The target is hydroxymethylpyrimidine/phosphomethylpyrimidine kinase.

Target sequence: MIKKALTIAGSDSGGGAGIQTDLKTFENTGVFGMSAITAVTAQNTLGVTAIHYIPAPVVAAQIDAVLSDLGADAVKIGMLGNAEIAATVAAKLREYRLEKVVLDPVMVATSGDLLLEENAVAVVREKLIPLALIITPNKHEAELLAGMKISGLETAREAARRIHHLGAKGVLLKGGHFQGDTAIDLYYDGAVFHEFAKPRIATRNQHGTGCTLAAAVAAYLCFDLPPVEAIARAKDYVWQRLQAASRHRLGAGSGPICLPMQSHHP

Starting nanobody sequence: EVKLVESGGGLVQPGGSLRLSCAASGSVSNFDFMGWYRQTPGKQRDLVADILIDGDPDYGDSVKGRFTISRDNTKNTVYLQMNSLKPEDTAVYYCYGFEEFDYGYWGQGTQVTVSS

Folding the sequences together gives this model.
Amino acid sequence: MIKKALTIAGSDSGGGAGIQTDLKTFENTGVFGMSAITAVTAQNTLGVTAIHYIPAPVVAAQIDAVLSDLGADAVKIGMLGNAEIAATVAAKLREYRLEKVVLDPVMVATSGDLLLEENAVAVVREKLIPLALIITPNKHEAELLAGMKISGLETAREAARRIHHLGAKGVLLKGGHFQGDTAIDLYYDGAVFHEFAKPRIATRNQHGTGCTLAAAVAAYLCFDLPPVEAIARAKDYVWQRLQAASRHRLGAGSGPICLPMQSHHP
Amino acid sequence: EVKLVESGGGLVQPGGSLRLSCAASGSVSNFDFMGWYRQTPGKQRDLVADILIDGDPDYGDSVKGRFTISRDNTKNTVYLQMNSLKPEDTAVYYCYGFEEFDYGYWGQGTQVTVSS
């Protein structure tokens, strides 16, 4: 049986993040990848120079086109852009009764400009988090969602409990160099905490790691793996991508983690 | 709140030197990499230099041999020693720091002007 995953996210013209890395991740993990584009970005390794948000009815139409014909075994949600798109996506998740939902809660620009996204954050908190099988916040996003600062493992655990209380079935808090040489991700399933540790890799090619992790979790959920096992495999996938990319330079800025597979050399 | 604060910019004659500093403040571990980009009006930002957490530096072609990047992980600070400055080096210099999972920070920029 062919497994299928839908990514609902923005387009990255540079190919390193967004639906681009999500579709590459689905392909590399043996899942048929599909997309619903929420925004088009003019983006390269140096940053974003233009954004066009897709009208919410067109986002809905893309989701309908995929789900009414092809279906999806899991859904990964990334950049939503604005409150109208976020609400539309939440409504579609309910309409199609989707259960294997991985929510990457992209909430703030790198600048920390929360006020421009304030009503979208509320929609994410109130309408999307309760639909998530797994929410994958980074430290900054977790602080915003939980309403607290994270300064160590105990505050990370408290933030995860608070986010779980908002309605997510599980919380995967991404990142945390609590022991300098080790990258630790923390997963709370509602009862038990799990830690996923990999050695820290010195690399410039880290663009798209958050998107790639969330997409890989969704991909492994397509195979009916329990969330803990899906996360472990996704962490291993991301770590392998970082290691493979670590000595290459693509572009003048932050390069992508998903470089071409060796088996496709001409 | 994590902030990057640049200092050390200014006006200098051709052939002169400047040292830029960028200090991170707020609750943040060491960045996976830090660096400097520069921008002239109407152009995209160019890489000047960056440096990985293990101290491995990289340089843009136009500054190799003239500029030296270093970092002090105990102070979460990156430095750029700029020697043999040319008028073409005139730009706004931006500090950049990357924290894991696609989270990067930019400073507000510091002006460097090289003119006689």
């Amino acid at each position: 049986m062919i497994k299928k995953a839908l990514t609902i996210a923005g387009s990255d013209s540079g190919g390193g993040a967004g639906i681009q890395t999500d579709l590459k991740t689905f392909e590399n993990t043996g899942v048929f990848g599909m997309s619903a584009i929420t925004a088009v970005t003019a983006q390269n390794t140096l940053g974003v120079t233009a954004i066009h948000y897709i009208p919410a009815p067109v986002v809905a139409a893309q989701i309908d086109a995929v789900l009414s014909d092809l279906g999806a075994d899991a859904v990964k949600i990334g950049m939503l852009g604005n409150a109208e798109i976020a609400a539309t996506v939440a409504a579609k998740l309910r309409e199609y009764r989707l259960e294997k939902v991985v929510l990457d809660p992209v909430m703030v620009a790198t600048s920390g400009d929360l006020l421009l996204e304030e009503n979208a954050v509320a929609v994410v908190r109130e309408k999307l988090i309760p639909l998530a099988l797994i929410i994958t916040p980074n430290k900054h996003e977790a602080e915003l969602l939980a309403g607290m600062k994270i300064s160590g493992l105990e505050t990370a655990r408290e933030a995860a409990r608070r986010i779980h209380h908002l309605g997510a079935k599980g919380v995967l808090l991404k990142g945390g160099h609590f022991q300098g040489d080790t990258a630790i991700d923390l997963y709370y399933d509602g009862a038990v905490f799990h830690e996923f540790a990999k050695p820290r890799i010195a690399t410039r090619n880290q663009h798209g790691t958050g998107c790639t992790l969330a997409a890989a979790v969704a991909a492994y959920l397509c195979f009916d793996l329990p969330p803990v096992e899906a996360i472990a495999r996704a962490k291993d996938y991301v770590w392998q991508r970082l290691q493979a990319a670590s000595r290459h330079r693509l572009g003048a800025g932050s390069g992508p983690i998903c470089l071409p597979m060796q088996s496709h050399h001409p | 709140e994590v902030k990057l604060v640049e200092s050390g910019g200014g006006l200098v004659q051709p052939g002169g030197s400047l040292r830029l500093s960028c200090a991170a403040s707020g609750s943040v571990s060491n960045f996976d990499f830090m660096g400097w980009y520069r921008q002239t009006p109407g152009k995209q930002r160019d890489l000047v230099a960056d440096i990985l957490i293990d101290g491995d530096p990289d340089y843009g072609d136009s500054v190799k041999g003239r500029f030296t990047i270093s970092r002090d992980n105990t102070k979460n600070t990156v430095y750029l020693q700029m020697n043999s400055l040319k008028p073409e080096d005139t730009a706004v210099y931006y500090c950049y720091g990357f924290e894991e999972f696609d989270y990067g920070y930019w400073g507000q920029g510091t002006q460097v002007t090289v003119s006689s």

Nothing here is measured in an assay: all structures and effects on binding are computed predictions.

## Step 1: D32H/F101N

The binder's D32, in CDR1, forms a salt bridge with target R200 and a hydrogen bond with Q206. Its F101, in CDR3, lies against target K174, G175, D185, T209 and L213. Replacing them with histidine and asparagine leaves predicted affinity about the same, and the starting design remains the incumbent.

H32 keeps the hydrogen bond but loses the salt bridge, while N101 exchanges the ring's contacts for target N138. Binder E100 now pairs with R200, which may offset some of the loss.

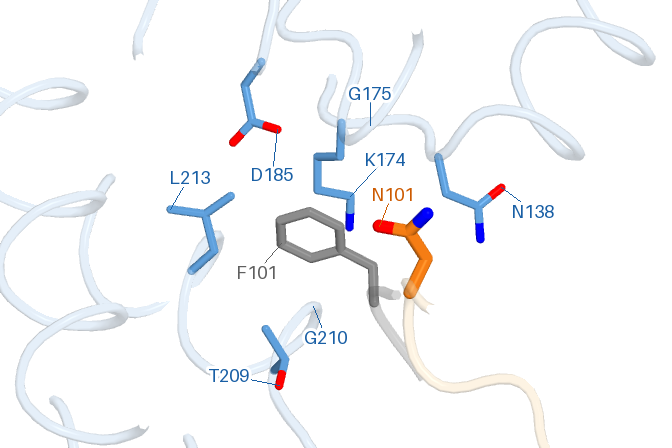
F101N near target N138, K174, D185 and L213, with the old side chain in gray, the new one in orange and target residues in blue. Only one of the repeated predictions is pictured each time, with dashes for its possible hydrogen bonds; the description keeps to bonds found in a majority of the models.

## Step 2: L52D

L52, in the binder's CDR2, rests on target A202, T203 and R204. With aspartate in its place, the design is predicted to bind far more weakly, and the mutation is dropped.

D52 retains only A202, and other contacts disappear, including the salt bridge from binder D50 to target R249. Despite the nearby arginine, this site probably needs nonpolar bulk. Another carboxylate may also repel the binder's D50, D54 and D56.

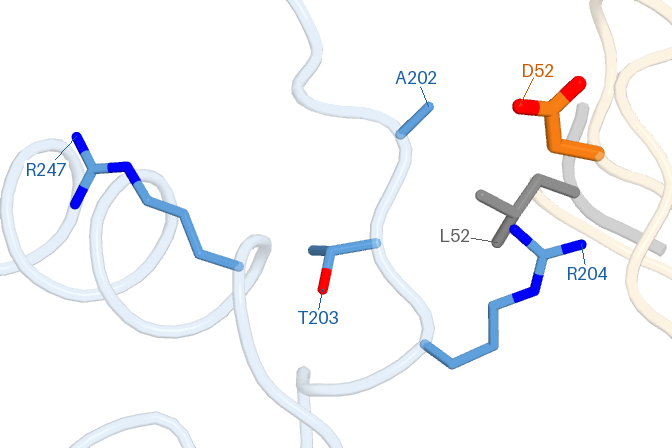
L52D beside target A202, T203 and R204.

## Step 3: I53L

The neighboring binder residue, I53, only grazes target R200 and A202. Its exchange for leucine is predicted to be harmless but no help, so the incumbent stays.

L53 settles more fully against R200. Moving the branch point preserves size and hydrophobicity, which may be why the isomers serve equally well.

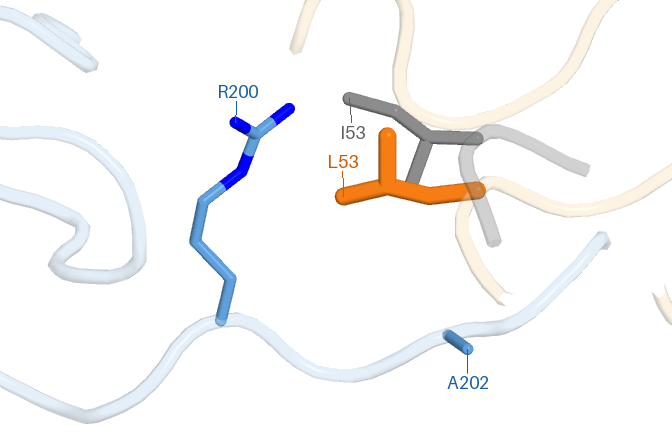
I53L with target R200 and A202.

## Step 4: G104V

Valine adds a side chain at G104 in CDR3, where the binder makes only glancing contact with target T110. The change is computed to be neutral and is not kept.

V104 does pack against T110, but binder L47 leaves target A252 and binder D50 loses its salt bridge to R249. The local gain and distant losses may cancel.

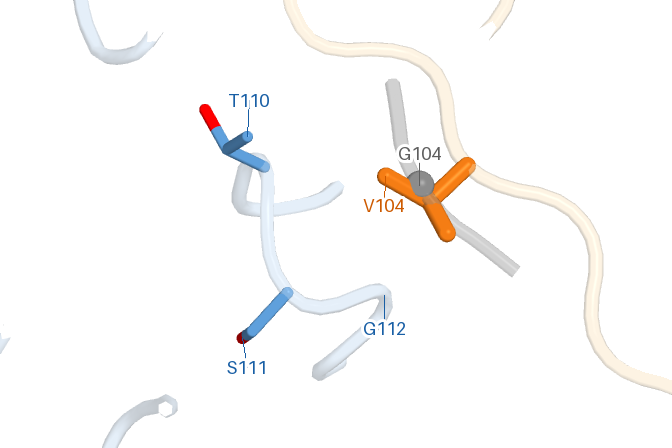
G104V alongside target T110, S111 and G112.

## Step 5: D102N

The binder's D102 hydrogen-bonds to the backbone of target G208, T209 and G210. Asparagine keeps its shape while removing its charge. Predicted affinity hardly moves, and the incumbent stands.

N102 gives up those bonds and merely brushes target N138 and H140. New packing elsewhere, including binder Y37 on target A252 and binder Y103 on target A109, may compensate. A carboxylate is also costly to strip of water, so its bonds may be worth less than they appear.

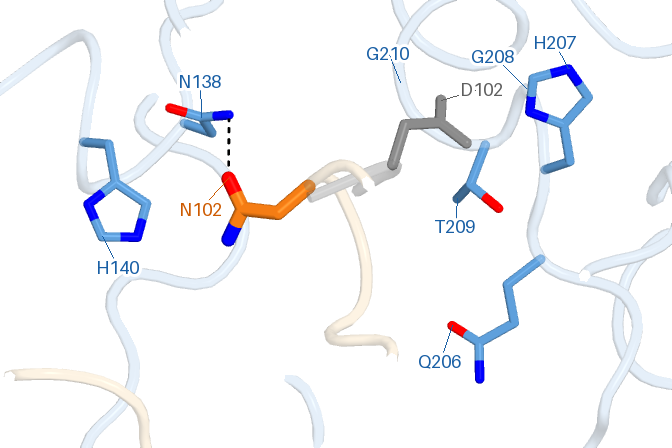
D102N among target N138, H140, G208, T209 and G210.

## Step 6: N30D/F101Y

Binder N30, in CDR1, makes a backbone hydrogen bond to target R200, and binder F101 occupies the site lined by K174, G175, D185, T209 and L213. One gains a negative charge, the other a hydroxyl. The double mutant outperforms the incumbent in silico and replaces it.

D30 preserves the backbone bond. Y101 keeps the ring's packing, extends it to target G210, and hydrogen-bonds to target D185 and K235. Tyrosine plausibly suits a pocket with polar partners at its end, and an acid suits the vicinity of R200, but neither mutation is tested alone.

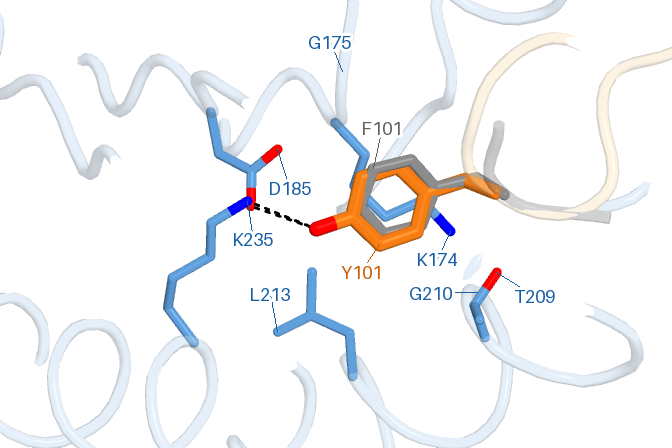
F101Y amid target K174, D185, G210, L213 and K235.

## Step 7: V28I/F33W

Two CDR1 residues grow larger: V28, which touches target S151, and F33, which lies on target R204. Together the mutations are computed to be neither favorable nor unfavorable, and neither is retained.

W33 spreads from R204 onto target G253 and S254, whereas I28 has no lasting contact. Polar links also appear elsewhere, such as binder E1 with target K149. There seems to be room for a larger ring, but the contacts do not explain the lack of gain.

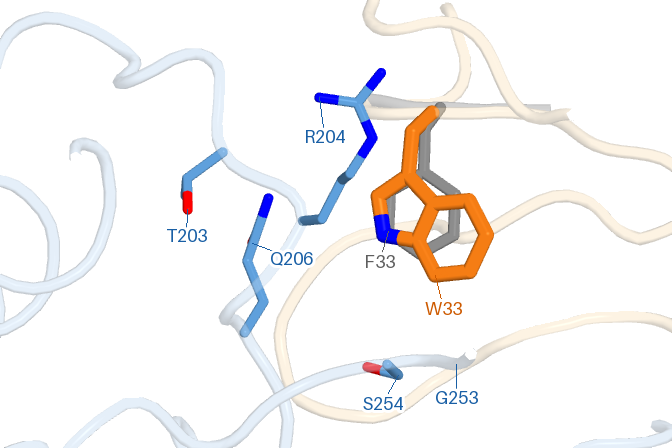
F33W next to target R204, G253 and S254.

## Step 8: E100D

Binder E100 sits against target G175, close to the like charge of target D185. Shortening it to aspartate makes no appreciable difference to predicted affinity, so glutamate stays.

D100 still meets G175 and adds a hydrogen bond to the backbone of target G176. Because the charge is unchanged, any repulsion from D185 may persist.

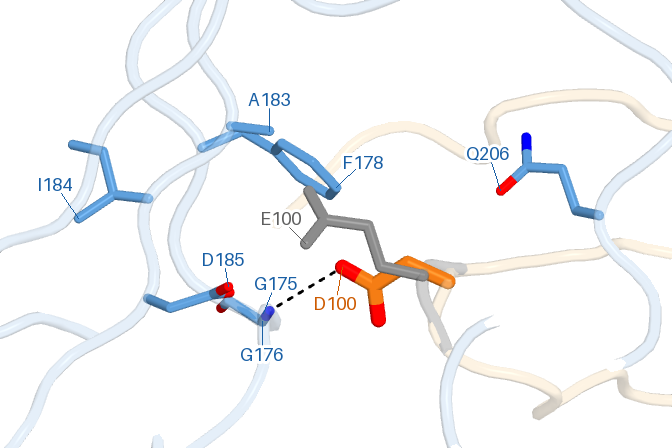
E100D near target G175, G176 and D185.

## Step 9: F31Y

This mutation adds a hydroxyl to binder F31, a CDR1 residue that scarcely reaches target R200. The variant performs on a par with the incumbent in silico and is set aside.

Y31 is just as marginal, suggesting that the hydroxyl finds no partner on the target. Elsewhere, binder E100 gains target F178 while binder V28 loses S151.

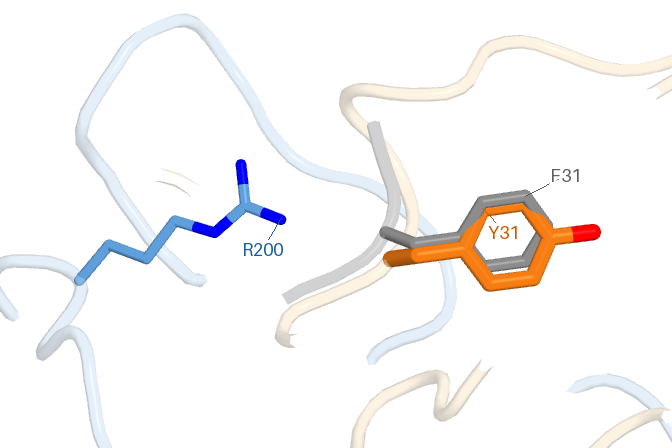
F31Y with target R200.

## Step 10: S29Y

The small CDR1 residue S29 touches target H177. A much bulkier tyrosine is predicted to be harmless there, without displacing the incumbent.

Y29 lies against target K139, G175 and H177 and hydrogen-bonds to the backbone from G175 through H177. These richer contacts bring no evident return, perhaps because immobilizing and desolvating the loops costs as much as it yields.

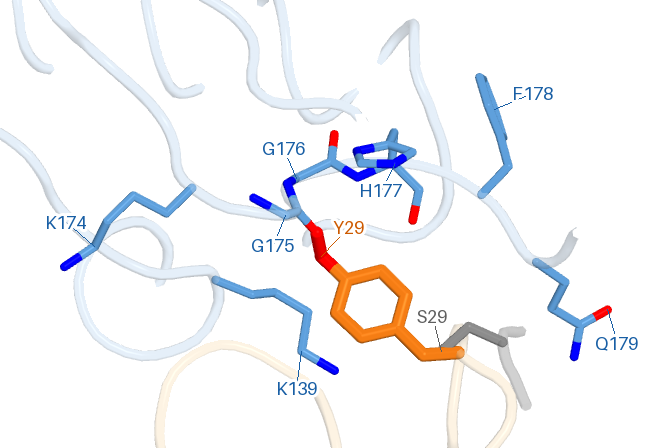
S29Y beside target K139, G175, G176 and H177.

## Step 11: S29T

Threonine keeps the hydroxyl of binder S29, the neighbor of target H177, and adds a methyl group. Predicted affinity holds level, and serine remains.

T29 contacts target F178 in place of H177, apparently trading one modest interaction for another.

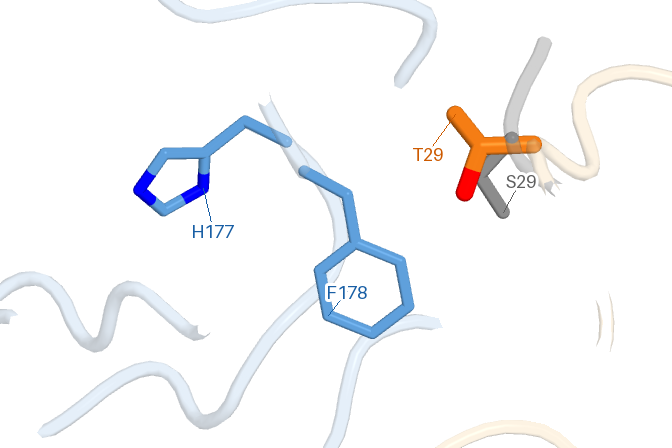
S29T near target H177 and F178.

## Step 12: S29V/D54Q

Binder S29, against target H177, becomes nonpolar, while binder D54, against target A202, becomes longer and uncharged. The pair is computed to be neutral and is not carried forward.

V29 makes no stable contact, and Q54 hydrogen-bonds to the backbone of A202. With tyrosine, threonine and valine all tolerated, position 29 probably contributes little.

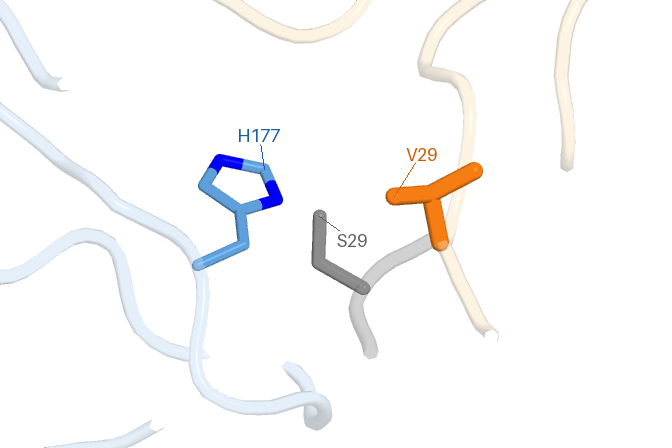
S29V with target H177.

## Step 13: F98E

The ring of F98, in the binder's CDR3, leans on target Q206. With glutamate there, the design is predicted to bind more tightly and becomes the incumbent.

E98 stays against Q206 and hydrogen-bonds to it and to target S254. An amide and a hydroxyl can both donate to a carboxylate, which likely makes it a better partner than a phenyl ring. Wider shifts may matter too: binder D30 gains a salt bridge to R200 and binder Y37 bonds to the backbone of A252, although binder E99 loses its pairing with target K139.

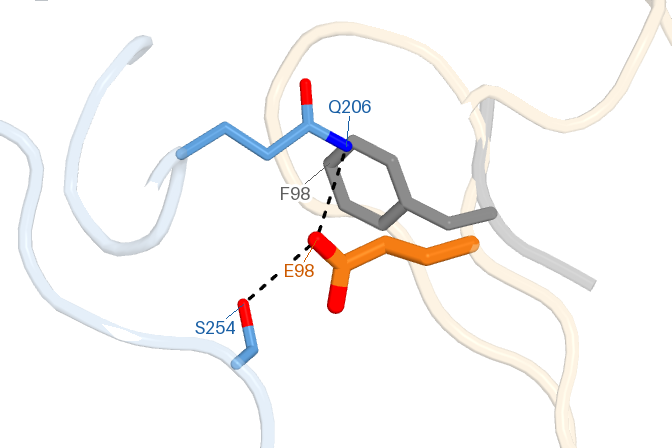
F98E alongside target Q206 and S254.

## Step 14: D32I

Binder D32 holds a salt bridge to target R200 and a hydrogen bond to Q206, neither of which an isoleucine side chain can make. Predicted affinity rises, and the mutation joins the incumbent.

I32 packs against target R200, T203 and Q206, and binder I53 also closes on R200. The likely benefit is nonpolar contact with the carbon portions of these polar residues, while binder D30 still answers the arginine's charge. Histidine's neutral showing in step 1 also fits the idea that the salt bridge from position 32 is dispensable.

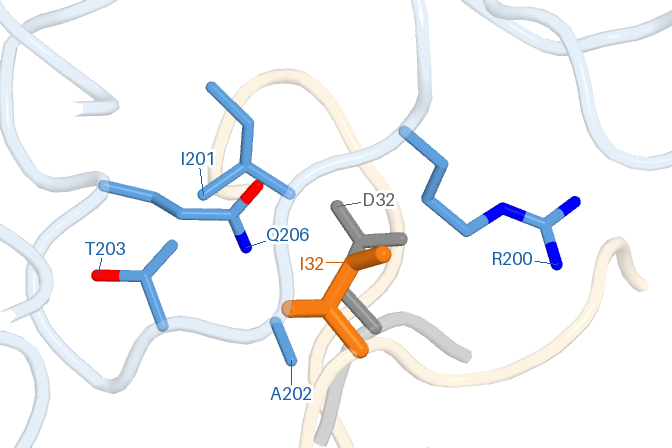
D32I among target R200, T203 and Q206.

## Step 15: F33L/L52G

Binder F33 now covers target R204 and S254, and binder L52 spans A202 through R204. The first shrinks to leucine and the second loses its side chain. The combination is computed to be strongly unfavorable, and the incumbent is unchanged.

L33 keeps only R204, which G52 hardly reaches. Binder I32 also loses T203, and I53 loses R200. The damage cannot be apportioned, but step 2 makes the missing L52 side chain a likely contributor.

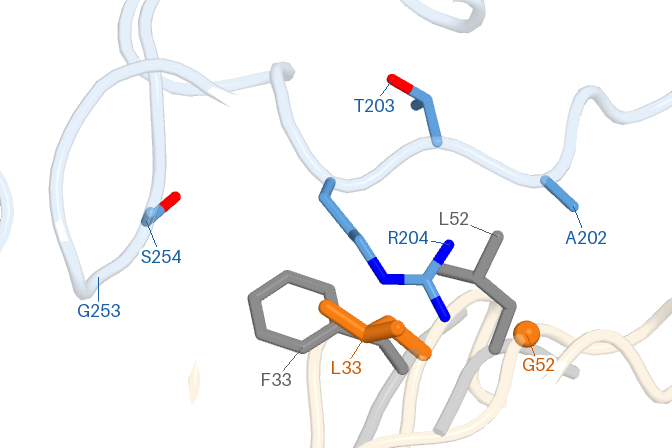
F33L/L52G near target A202, T203, R204 and S254.

## Step 16: Y103T

Y103, in the binder's CDR3, rests against target H140. The smaller threonine is predicted to be harmless, though it offers no advantage and is not adopted.

T103 still touches H140, so this contact does not seem to require an aromatic ring.

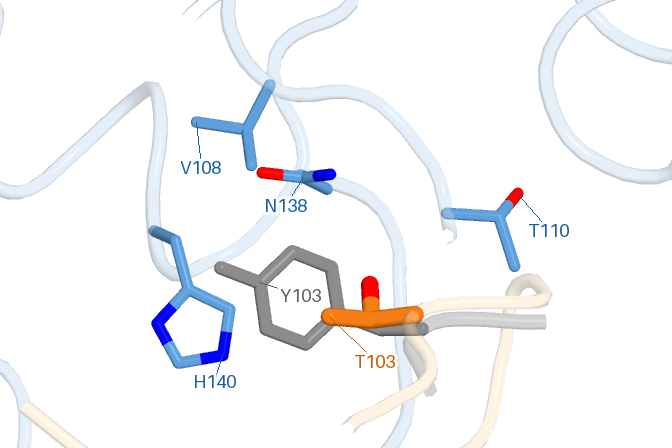
Y103T beside target V108, T110, N138 and H140.

## What the target wants from a binder

The best design carries N30D/D32I/F98E/F101Y. It is predicted to bind far more tightly than the starting nanobody, and its interface is modelled with confidence.

Final sequence: EVKLVESGGGLVQPGGSLRLSCAASGSVSDFIFMGWYRQTPGKQRDLVADILIDGDPDYGDSVKGRFTISRDNTKNTVYLQMNSLKPEDTAVYYCYGEEEYDYGYWGQGTQVTVSS

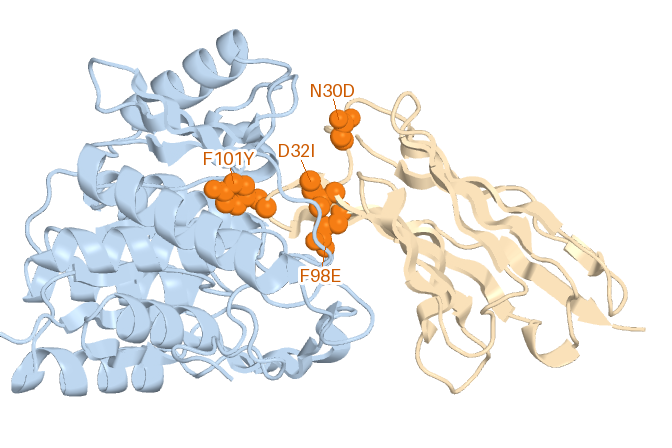
The whole final complex, with the target in pale blue, the binder in pale orange and the side chains of N30D/D32I/F98E/F101Y as orange spheres.

The predictions favor nonpolar cover for the target loop from R200 to Q206, supplied by binder I32 and L52 with F33 and I53 alongside. Acids surround this patch: binder D30 pairs with target R200, D50 with R204 and R249, and D58 with R249. At binder position 98, glutamate, with its hydrogen bonds to target Q206 and S254, is preferred to phenylalanine. Tyrosine at 101 fills the pocket near target K174 and L213 and bonds to D185, although its predicted benefit is seen only together with N30D.

The substitutions tried at binder positions 28, 29, 31, 53, 54, 100 and 102 to 104 change predicted affinity little, even when they add contacts. What the predictions argue against is thinning the packing over target A202 to R204, above all by replacing binder L52 with a small or acidic residue.